# Design review: a minibinder against holo-[acyl-carrier-protein] synthase

The starting design is a helical minibinder of 85 residues that lays its second helix against a largely helical patch of holo-[acyl-carrier-protein] synthase. Every structure and outcome here is a computed prediction, with no measurement behind it.

Target sequence: MAIVGIGTDIVEIGRIEAVVSRSGDRLARRILSPDEWRQYQQHNQLVRFLAKRFAVKEAASKALGTGIRDGLAFTQFEVCNDALGKPSLRLFDQAVVLANRLGVTGMHVTLADERHYACATVIFER

Starting design: MSEEEREAERQRRRRNAEFRALVAAIDDLRERIDSEEARRLVVRFKDLVLDFLASKDAEEDLAALRELREVLVQMRRVYAEWEAQ

Structure prediction before any mutation:
């Protein structure tokens, strides 16, 4: 077992709030998977939900070693939670291709937020 | 699908590819610099990323990309100056 990728990202929640205020749901539609979109529509903290998802997806793309490029899109990452609320990650399309190229067999996600910021770290192992 | 629609889709893909390349280049530089000017550029960079992602049309895409290209140019200048000290 070896770590083949690690990424972290910090998102200012107020920045997400400003975008949502002026653009409505355009950001959410661009970055959320279909399942995350359904959760978002029912969530009572929309801005924080988006900030956390954005942070995780940025961290994941960095952990793949490319950032968001080479055909990667935010919708190719999906954040899931188990019954205890522990976050995990699903990959689709090009994100799967890149993860397979690295030999990824395990994915770990952690997420934290405070008054003004959300932070996420993603680790890929093989 | 019309030829016009196919060309619009190709241009959209090109804009998305440029966005991703600019973000990657700026992210790499921002991790190497510790200066106040670089921090101000990072603030502007993060706003522009969200502007692009929330963009409604090609004009807004292009405006954000133009600004991101300027940020990259300035980050390269700041890095060169910072490294030389």
């Amino acid at each position: 077992m070896a770590i083949v990728g690690i990424g972290t990202d910090i998102v200012e929640i107020g920045r997400i709030e400003a975008v949502v205020s002026r653009s409505g749901d355009r950001l959410a539609r661009r970055i959320l998977s279909p399942d995350e979109w359904r959760q978002y529509q029912q969530h009572n903290q929309l801005v924080r939900f988006l900030a956390k998802r954005f942070a995780v997806k940025e961290a994941a793309s960095k952990a793949l070693g490319t950032g968001i490029r080479d055909g990667l899109a935010f919708t190719q990452f999906e954040v899931c939670n188990d019954a205890l609320g522990k976050p995990s990650l699903r990959l689709f399309d090009q994100a799967v291709v890149l993860a397979n190229r690295l030999g990824v067999t395990g994915m770990h996600v952690t997420l934290a937020d405070e008054r003004h910021y959300a932070c996420a770290t993603v680790i890929f192992e093989r | 699908m019309s030829e016009e629609e196919r060309e619009a889709e190709r241009q959209r893909r090109r804009r998305n590819a440029e966005f991703r390349a600019l973000v990657a280049a700026i992210d790499d530089l921002r991790e190497r610099i510790d200066s106040e000017e670089a921090r101000r550029l990072v603030v502007r960079f993060k706003d522009l990323v969200l502007d692009f992602l929330a963009s409604k049309d090609a004009e807004e895409d292009l405006a954000a990309l133009r600004e991101l290209r300027e940020v990259l140019v300035q980050m390269r200048r700041v890095y060169a100056e910072w490294e030389a000290q």

On helix 2, binder L50 and L53 rest against a hydrophobic surface that includes target I16, V19, L27, F54 and F74. Binder D47 and D51 form salt bridges with target R15 and R22, respectively. From helix 1, binder N16 reaches target R30, and binder R20 lies against target I68 and L72. Swaps always name binder residues, and each variant is built on and compared with the running best, initially the starting design.

## Helix 2 and its flanking contacts

The first variant, L50M, replaces the leucine that sits among target R15, I16, V19, L27 and F54. It is disfavored by the calculation. Methionine keeps these partners except L27. Binder K46 trades its packing against target R15 for a salt bridge to target D9, and binder F52 loses its backbone hydrogen bond to target R30. Branched leucine probably fits this site better than a longer, more flexible chain.

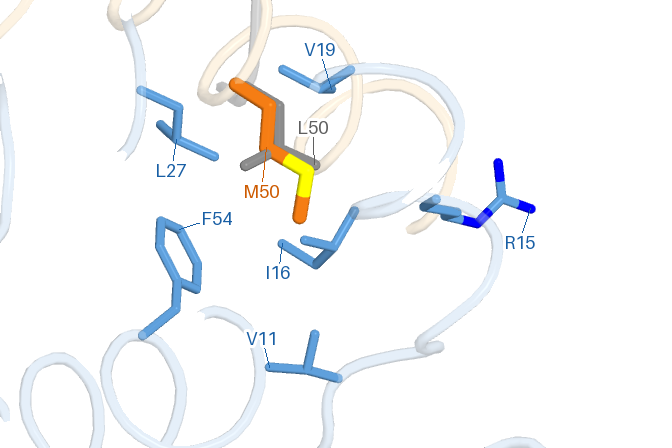
L50M among target R15, I16, V19, L27 and F54, with the old side chain gray, the new one orange and target residues blue. Only one of the repeated predictions is pictured each time, with dashes for its possible hydrogen bonds; the text follows the consensus of the predictions, so the two can differ.

N16W puts an indole on helix 1 where asparagine hydrogen bonds to target R30. The result is a predicted loss. Tryptophan lies against that arginine, whose backbone partner on the binder shifts from F52 to S55, while binder K46 stops packing against target R15. The added surface apparently does not repay the disturbed contacts.

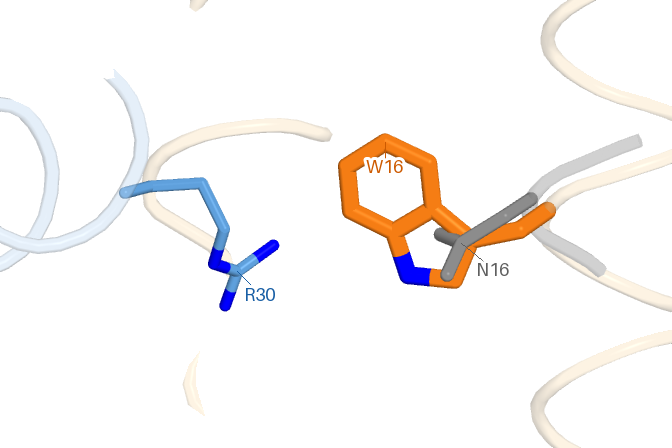
N16W beside target R30.

S55D changes a serine that only grazes target R26 from the loop after helix 2. The calculation strongly disfavors it, and the binder can no longer be placed reliably. An acid might seem suited to the nearby target arginines, and there are no contacts to explain the result.

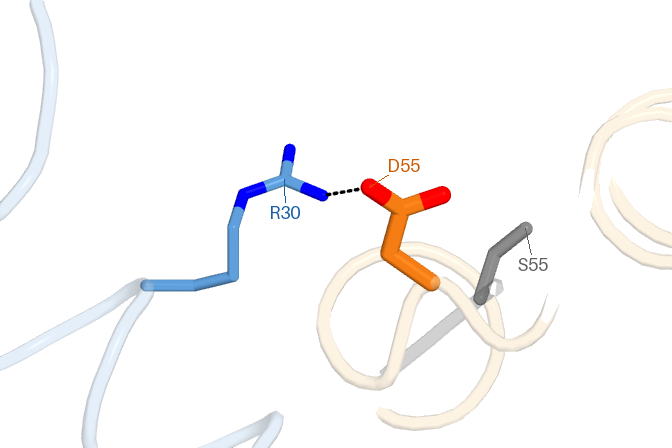
S55D shown with target R30.

On helix 2, K46Q replaces a lysine that hydrogen bonds to the backbone of target I10 and leans on target R15. This is a predicted loss. Glutamine holds no lasting contact with the target, plausibly because it is shorter and lacks lysine's charged tip.

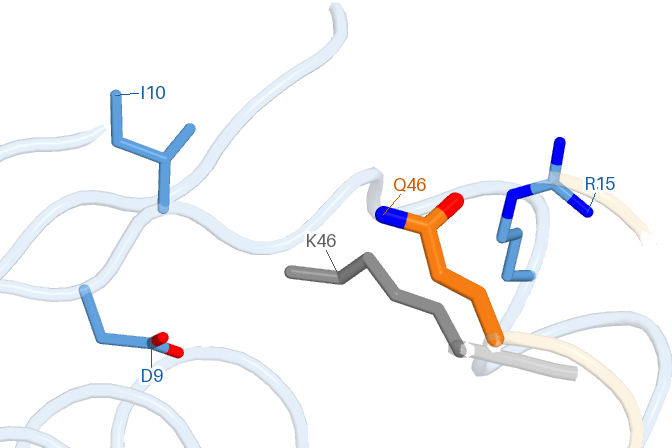
K46Q near target D9, I10 and R15.

K56Y exchanges the loop lysine lying against target R26 for an aromatic residue. A large predicted loss follows. Tyrosine still touches that arginine and adds a backbone hydrogen bond to it, while binder N16 loses its hydrogen bond to target R30. These modest changes do not account for the size of the loss.

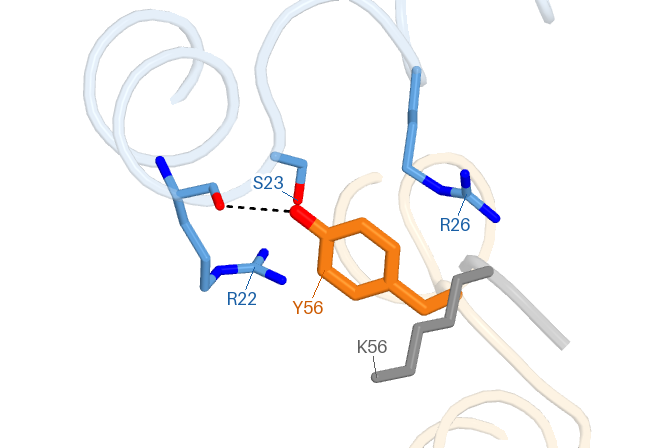
K56Y beside target R22, S23 and R26.

L53Y alters the helix 2 leucine that contacts target L27, R30, F54 and F74 and makes a backbone hydrogen bond to that same R30. The prediction is essentially unchanged, and leucine stays. Tyrosine keeps the packing and reaches target I31, but the backbone bond is gone. The site seems to have room for a ring without rewarding it.

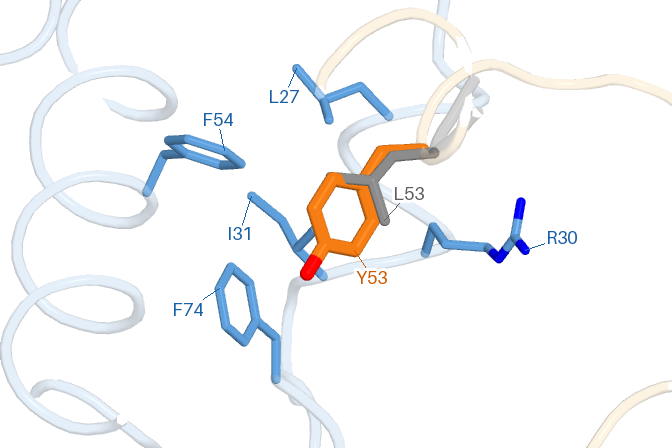
L53Y among target L27, R30, I31, F54 and F74.

Next door, F52Y adds a hydroxyl to a residue whose contact is a backbone hydrogen bond to target R30. The calculation rates it about level with the running best, so it is not kept. Tyrosine only brushes the arginine, which suggests that neither this bond nor the hydroxyl is decisive.

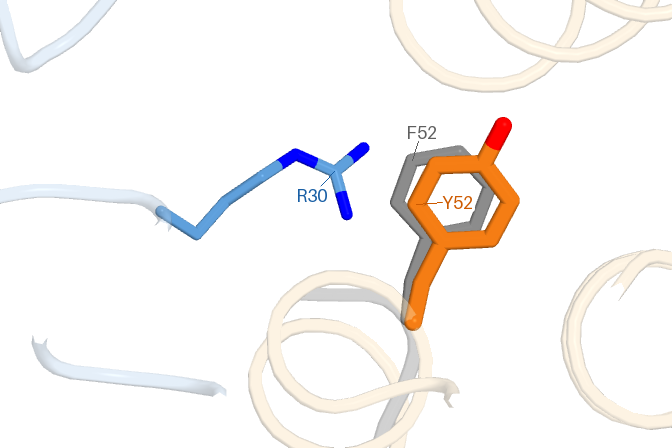
F52Y next to target R30.

L50E puts an acid in place of the leucine surrounded by target R15, I16, V19, L27 and F54. It is heavily disfavored by the calculation, and no dependable complex emerges. Burying a carboxylate among hydrophobic side chains likely costs more than the neighboring arginine can return.

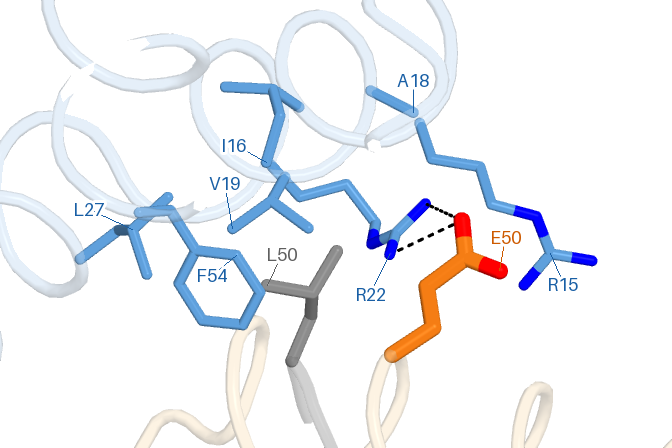
L50E with target R15, I16, V19, R22, L27 and F54.

K46R/A54S changes two helix 2 residues: the lysine that engages target I10 and R15, and an alanine with a backbone hydrogen bond to target R26. Together they give a predicted loss. Arginine keeps the bond to target I10 and pairs with target D9, but also approaches the positive target K62. Serine makes only glancing contacts, without the backbone bond. Either charge repulsion or a poorer fit at position 54 could be responsible.

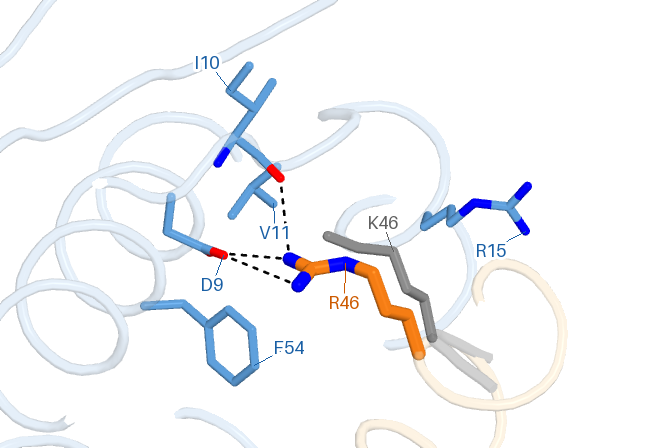
K46R near target D9, I10, V11, R15 and F54.

R20I/A54L replaces the helix 1 arginine resting on target I68 and L72, along with the alanine whose backbone bonds to target R26. The predicted loss is large, leaving no trustworthy placement of the binder. Leucine may crowd the end of helix 2, or isoleucine may lack arginine's reach, but the two effects cannot be separated.

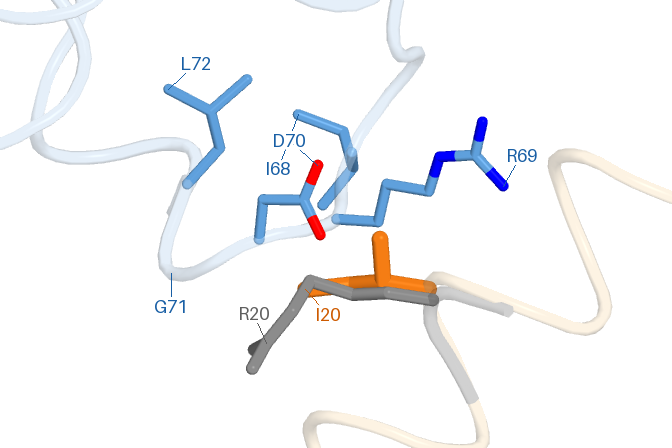
R20I, with the variant overlaid on the earlier design's pose, beside target I68, R69, D70, G71 and L72.

## The polar rim at target R15 and R30

V43S places a hydroxyl on helix 2 where valine makes only a backbone hydrogen bond to target R15. The calculation favors it, and it becomes the running best. Serine retains that bond and adds one from its side chain. A small polar group probably complements the arginine's guanidinium better than valine's methyl groups do.

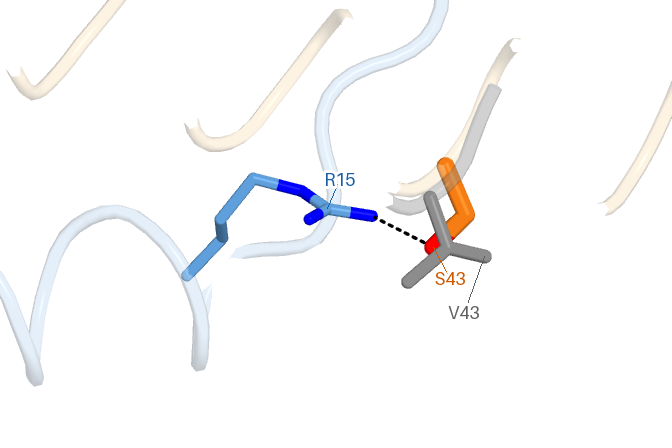
V43S beside target R15.

With S43 in place, S55A/D61E changes the loop serine that skims target R26 and a helix 3 aspartate with no stable target contact. The pair brings a predicted gain, and both swaps are carried forward. Alanine remains at the fringe of target R26, while glutamate forms a salt bridge with target R30. Its extra methylene plausibly brings the charge within reach, although neither swap is tested alone.

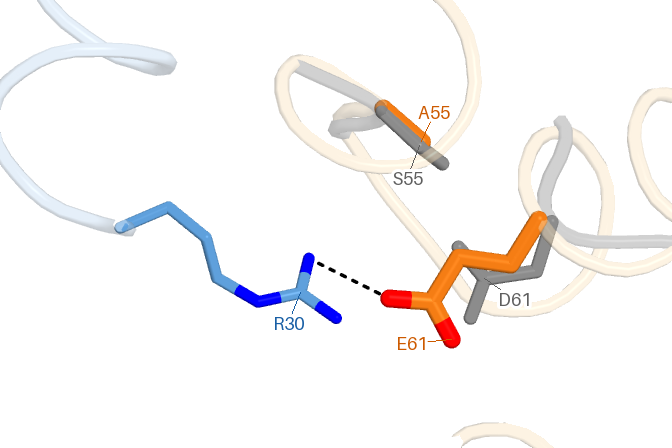
S55A/D61E shown with target R30.

## The surface around target F54

V49Q lengthens a helix 2 residue that lightly touches target F54 and E58. There is no clear predicted gain or loss, and valine stays. Glutamine lies against the phenylalanine and hydrogen bonds to the glutamate. The cost of ordering a flexible amide and stripping away its water may cancel the benefit.

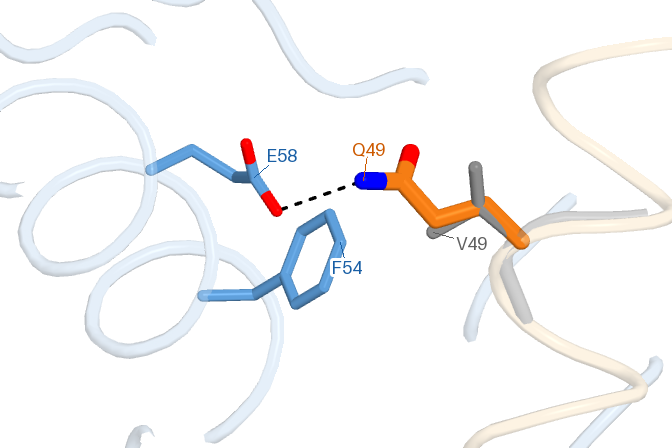
V49Q near target F54 and E58.

L50S/A55M replaces both the leucine nestled against target R15, I16, V19, L27 and F54 and the loop alanine at the edge of target R26. This variant is strongly disfavored by the calculation and has no reliable bound arrangement. Losing leucine's hydrophobic bulk is a likely cause, though methionine may contribute.

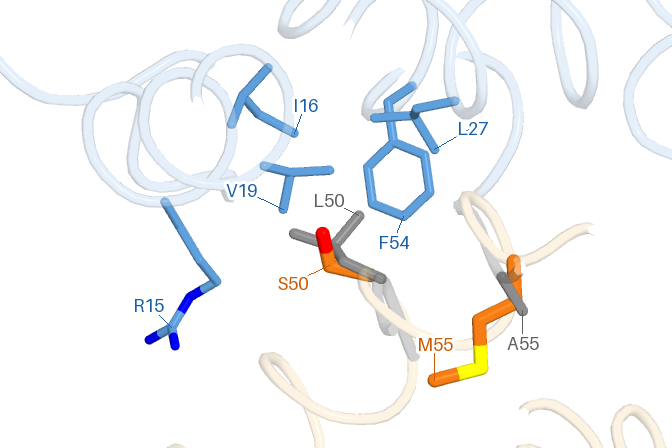
L50S/A55M overlaid on the earlier design's pose, with target R15, I16, V19, L27 and F54.

L50A trims the same leucine, with the same target partners, to a methyl group and leaves the loop alone. The outcome is a large predicted loss, again without a credible placement. Alanine is nonpolar and suits a helix, so the missing volume is the probable reason.

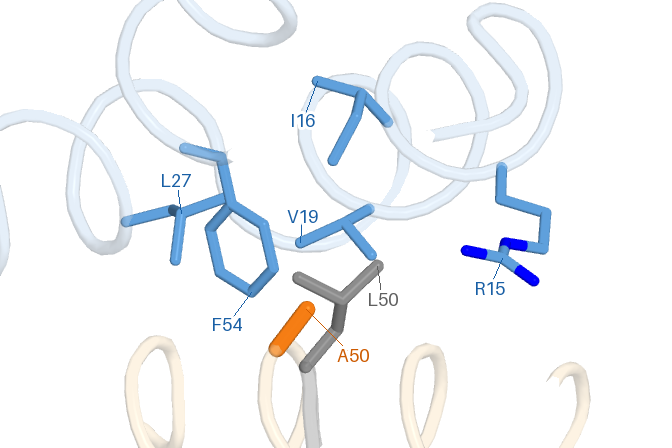
L50A among target R15, I16, V19, L27 and F54.

## Helix 1 and the adjoining edge of helix 2

D27H removes a helix 1 acid that lies near target E58 in the starting design and just reaches target K62 in the running best. The calculation disfavors the swap. Histidine finds no steady partner, and binder K46 loses its hydrogen bond to the target I10 backbone. Binder R30 also ceases to sit near the like-charged target K62, but that relief seems insufficient to compensate.

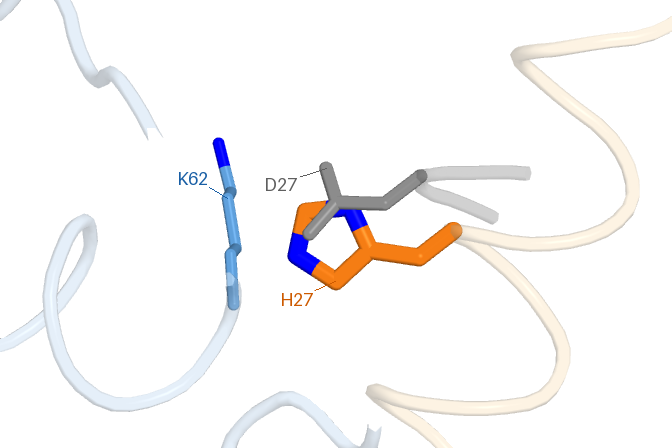
D27H shown with target K62.

V49W sets a bulky ring where valine makes slight contact with target F54 and E58. It produces a large predicted loss. Tryptophan presses against both residues, but the hydrogen bonds from binder K46 to target I10 and from the binder F52 backbone to target R30 disappear. Since glutamine is tolerated here, the rigid indole may be too large for helix 2 to seat properly.

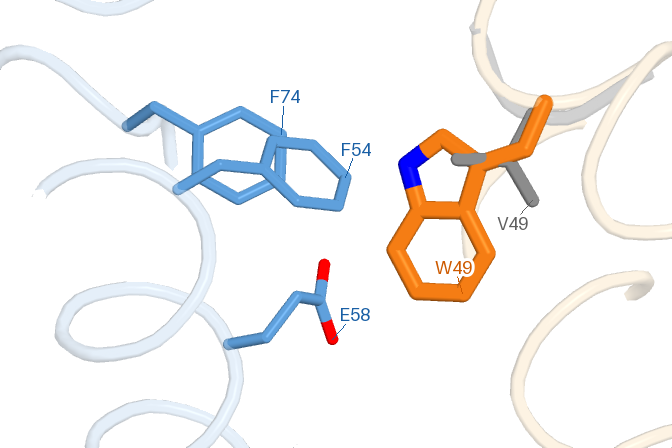
V49W beside target F54, E58 and F74.

R20W replaces the helix 1 arginine, which in the running best rests on target F74. It is favored by the calculation and is kept. Tryptophan contacts target S61, R69, L72 and F74 and hydrogen bonds to the L72 backbone. Binder N16 leaves target R30 for that same backbone, binder F19 meets target F74, and the side-chain bond from binder S43 to target R15, absent from the preceding running best's model, returns. The indole likely suits this loop region by combining a broad nonpolar face with a hydrogen bond donor.

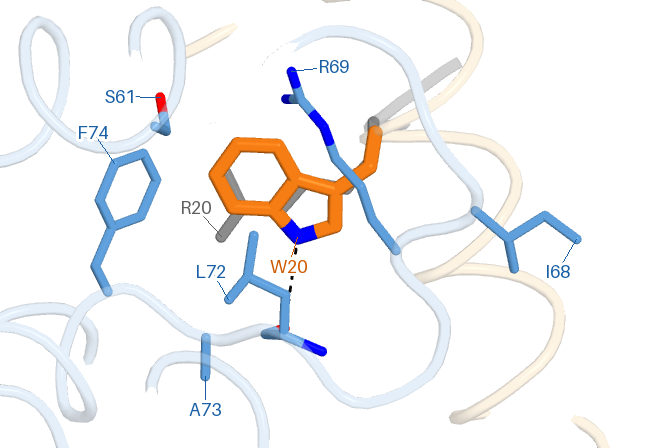
R20W among target S61, I68, R69, L72, A73 and F74.

## The whole interface

The best design overall is R20W/V43S/S55A/D61E. It shows a large predicted gain over the start, and its interface is modelled with confidence.

Final design: MSEEEREAERQRRRRNAEFWALVAAIDDLRERIDSEEARRLVSRFKDLVLDFLAAKDAEEELAALRELREVLVQMRRVYAEWEAQ

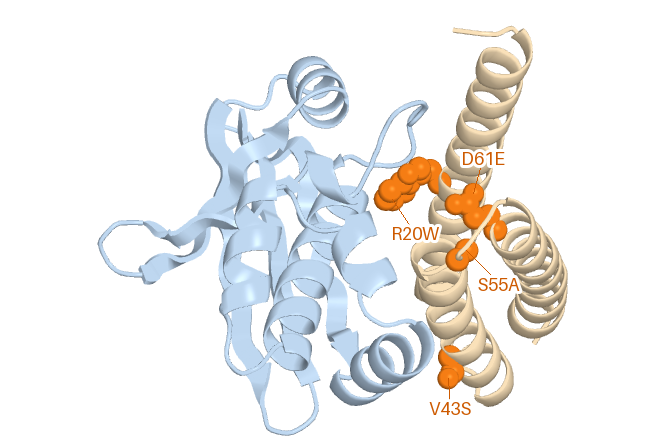
The final complex, with the target pale blue, the binder pale orange and side chains that differ from the start as orange spheres.

The predictions favor a hydrophobic center built on binder L50 and L53. Position 50 wants leucine: methionine is a predicted loss, and alanine or glutamate a large one. Position 53 accepts leucine or tyrosine. Tryptophan at binder position 20 extends this center toward target L72 and F74.

Around the center, the predictions favor polar side chains of the right reach, with serine at binder position 43 for target R15 and lysine at 46 for the target I10 backbone. Binder acids at 47, 51 and 61 pair with target R15, R22 and R30, though the first two are never varied and E61 is favored only in company with A55.

On the binder, the calculations argue against tryptophan at 16 or 49, histidine at 27, glutamine at 46, aspartate at 55 and tyrosine at 56. Alanine is the cautious choice at 54, where larger residues appear only in disfavored pairs. A new contact does not by itself bring a predicted gain, so each should be weighed against what it displaces elsewhere in the interface.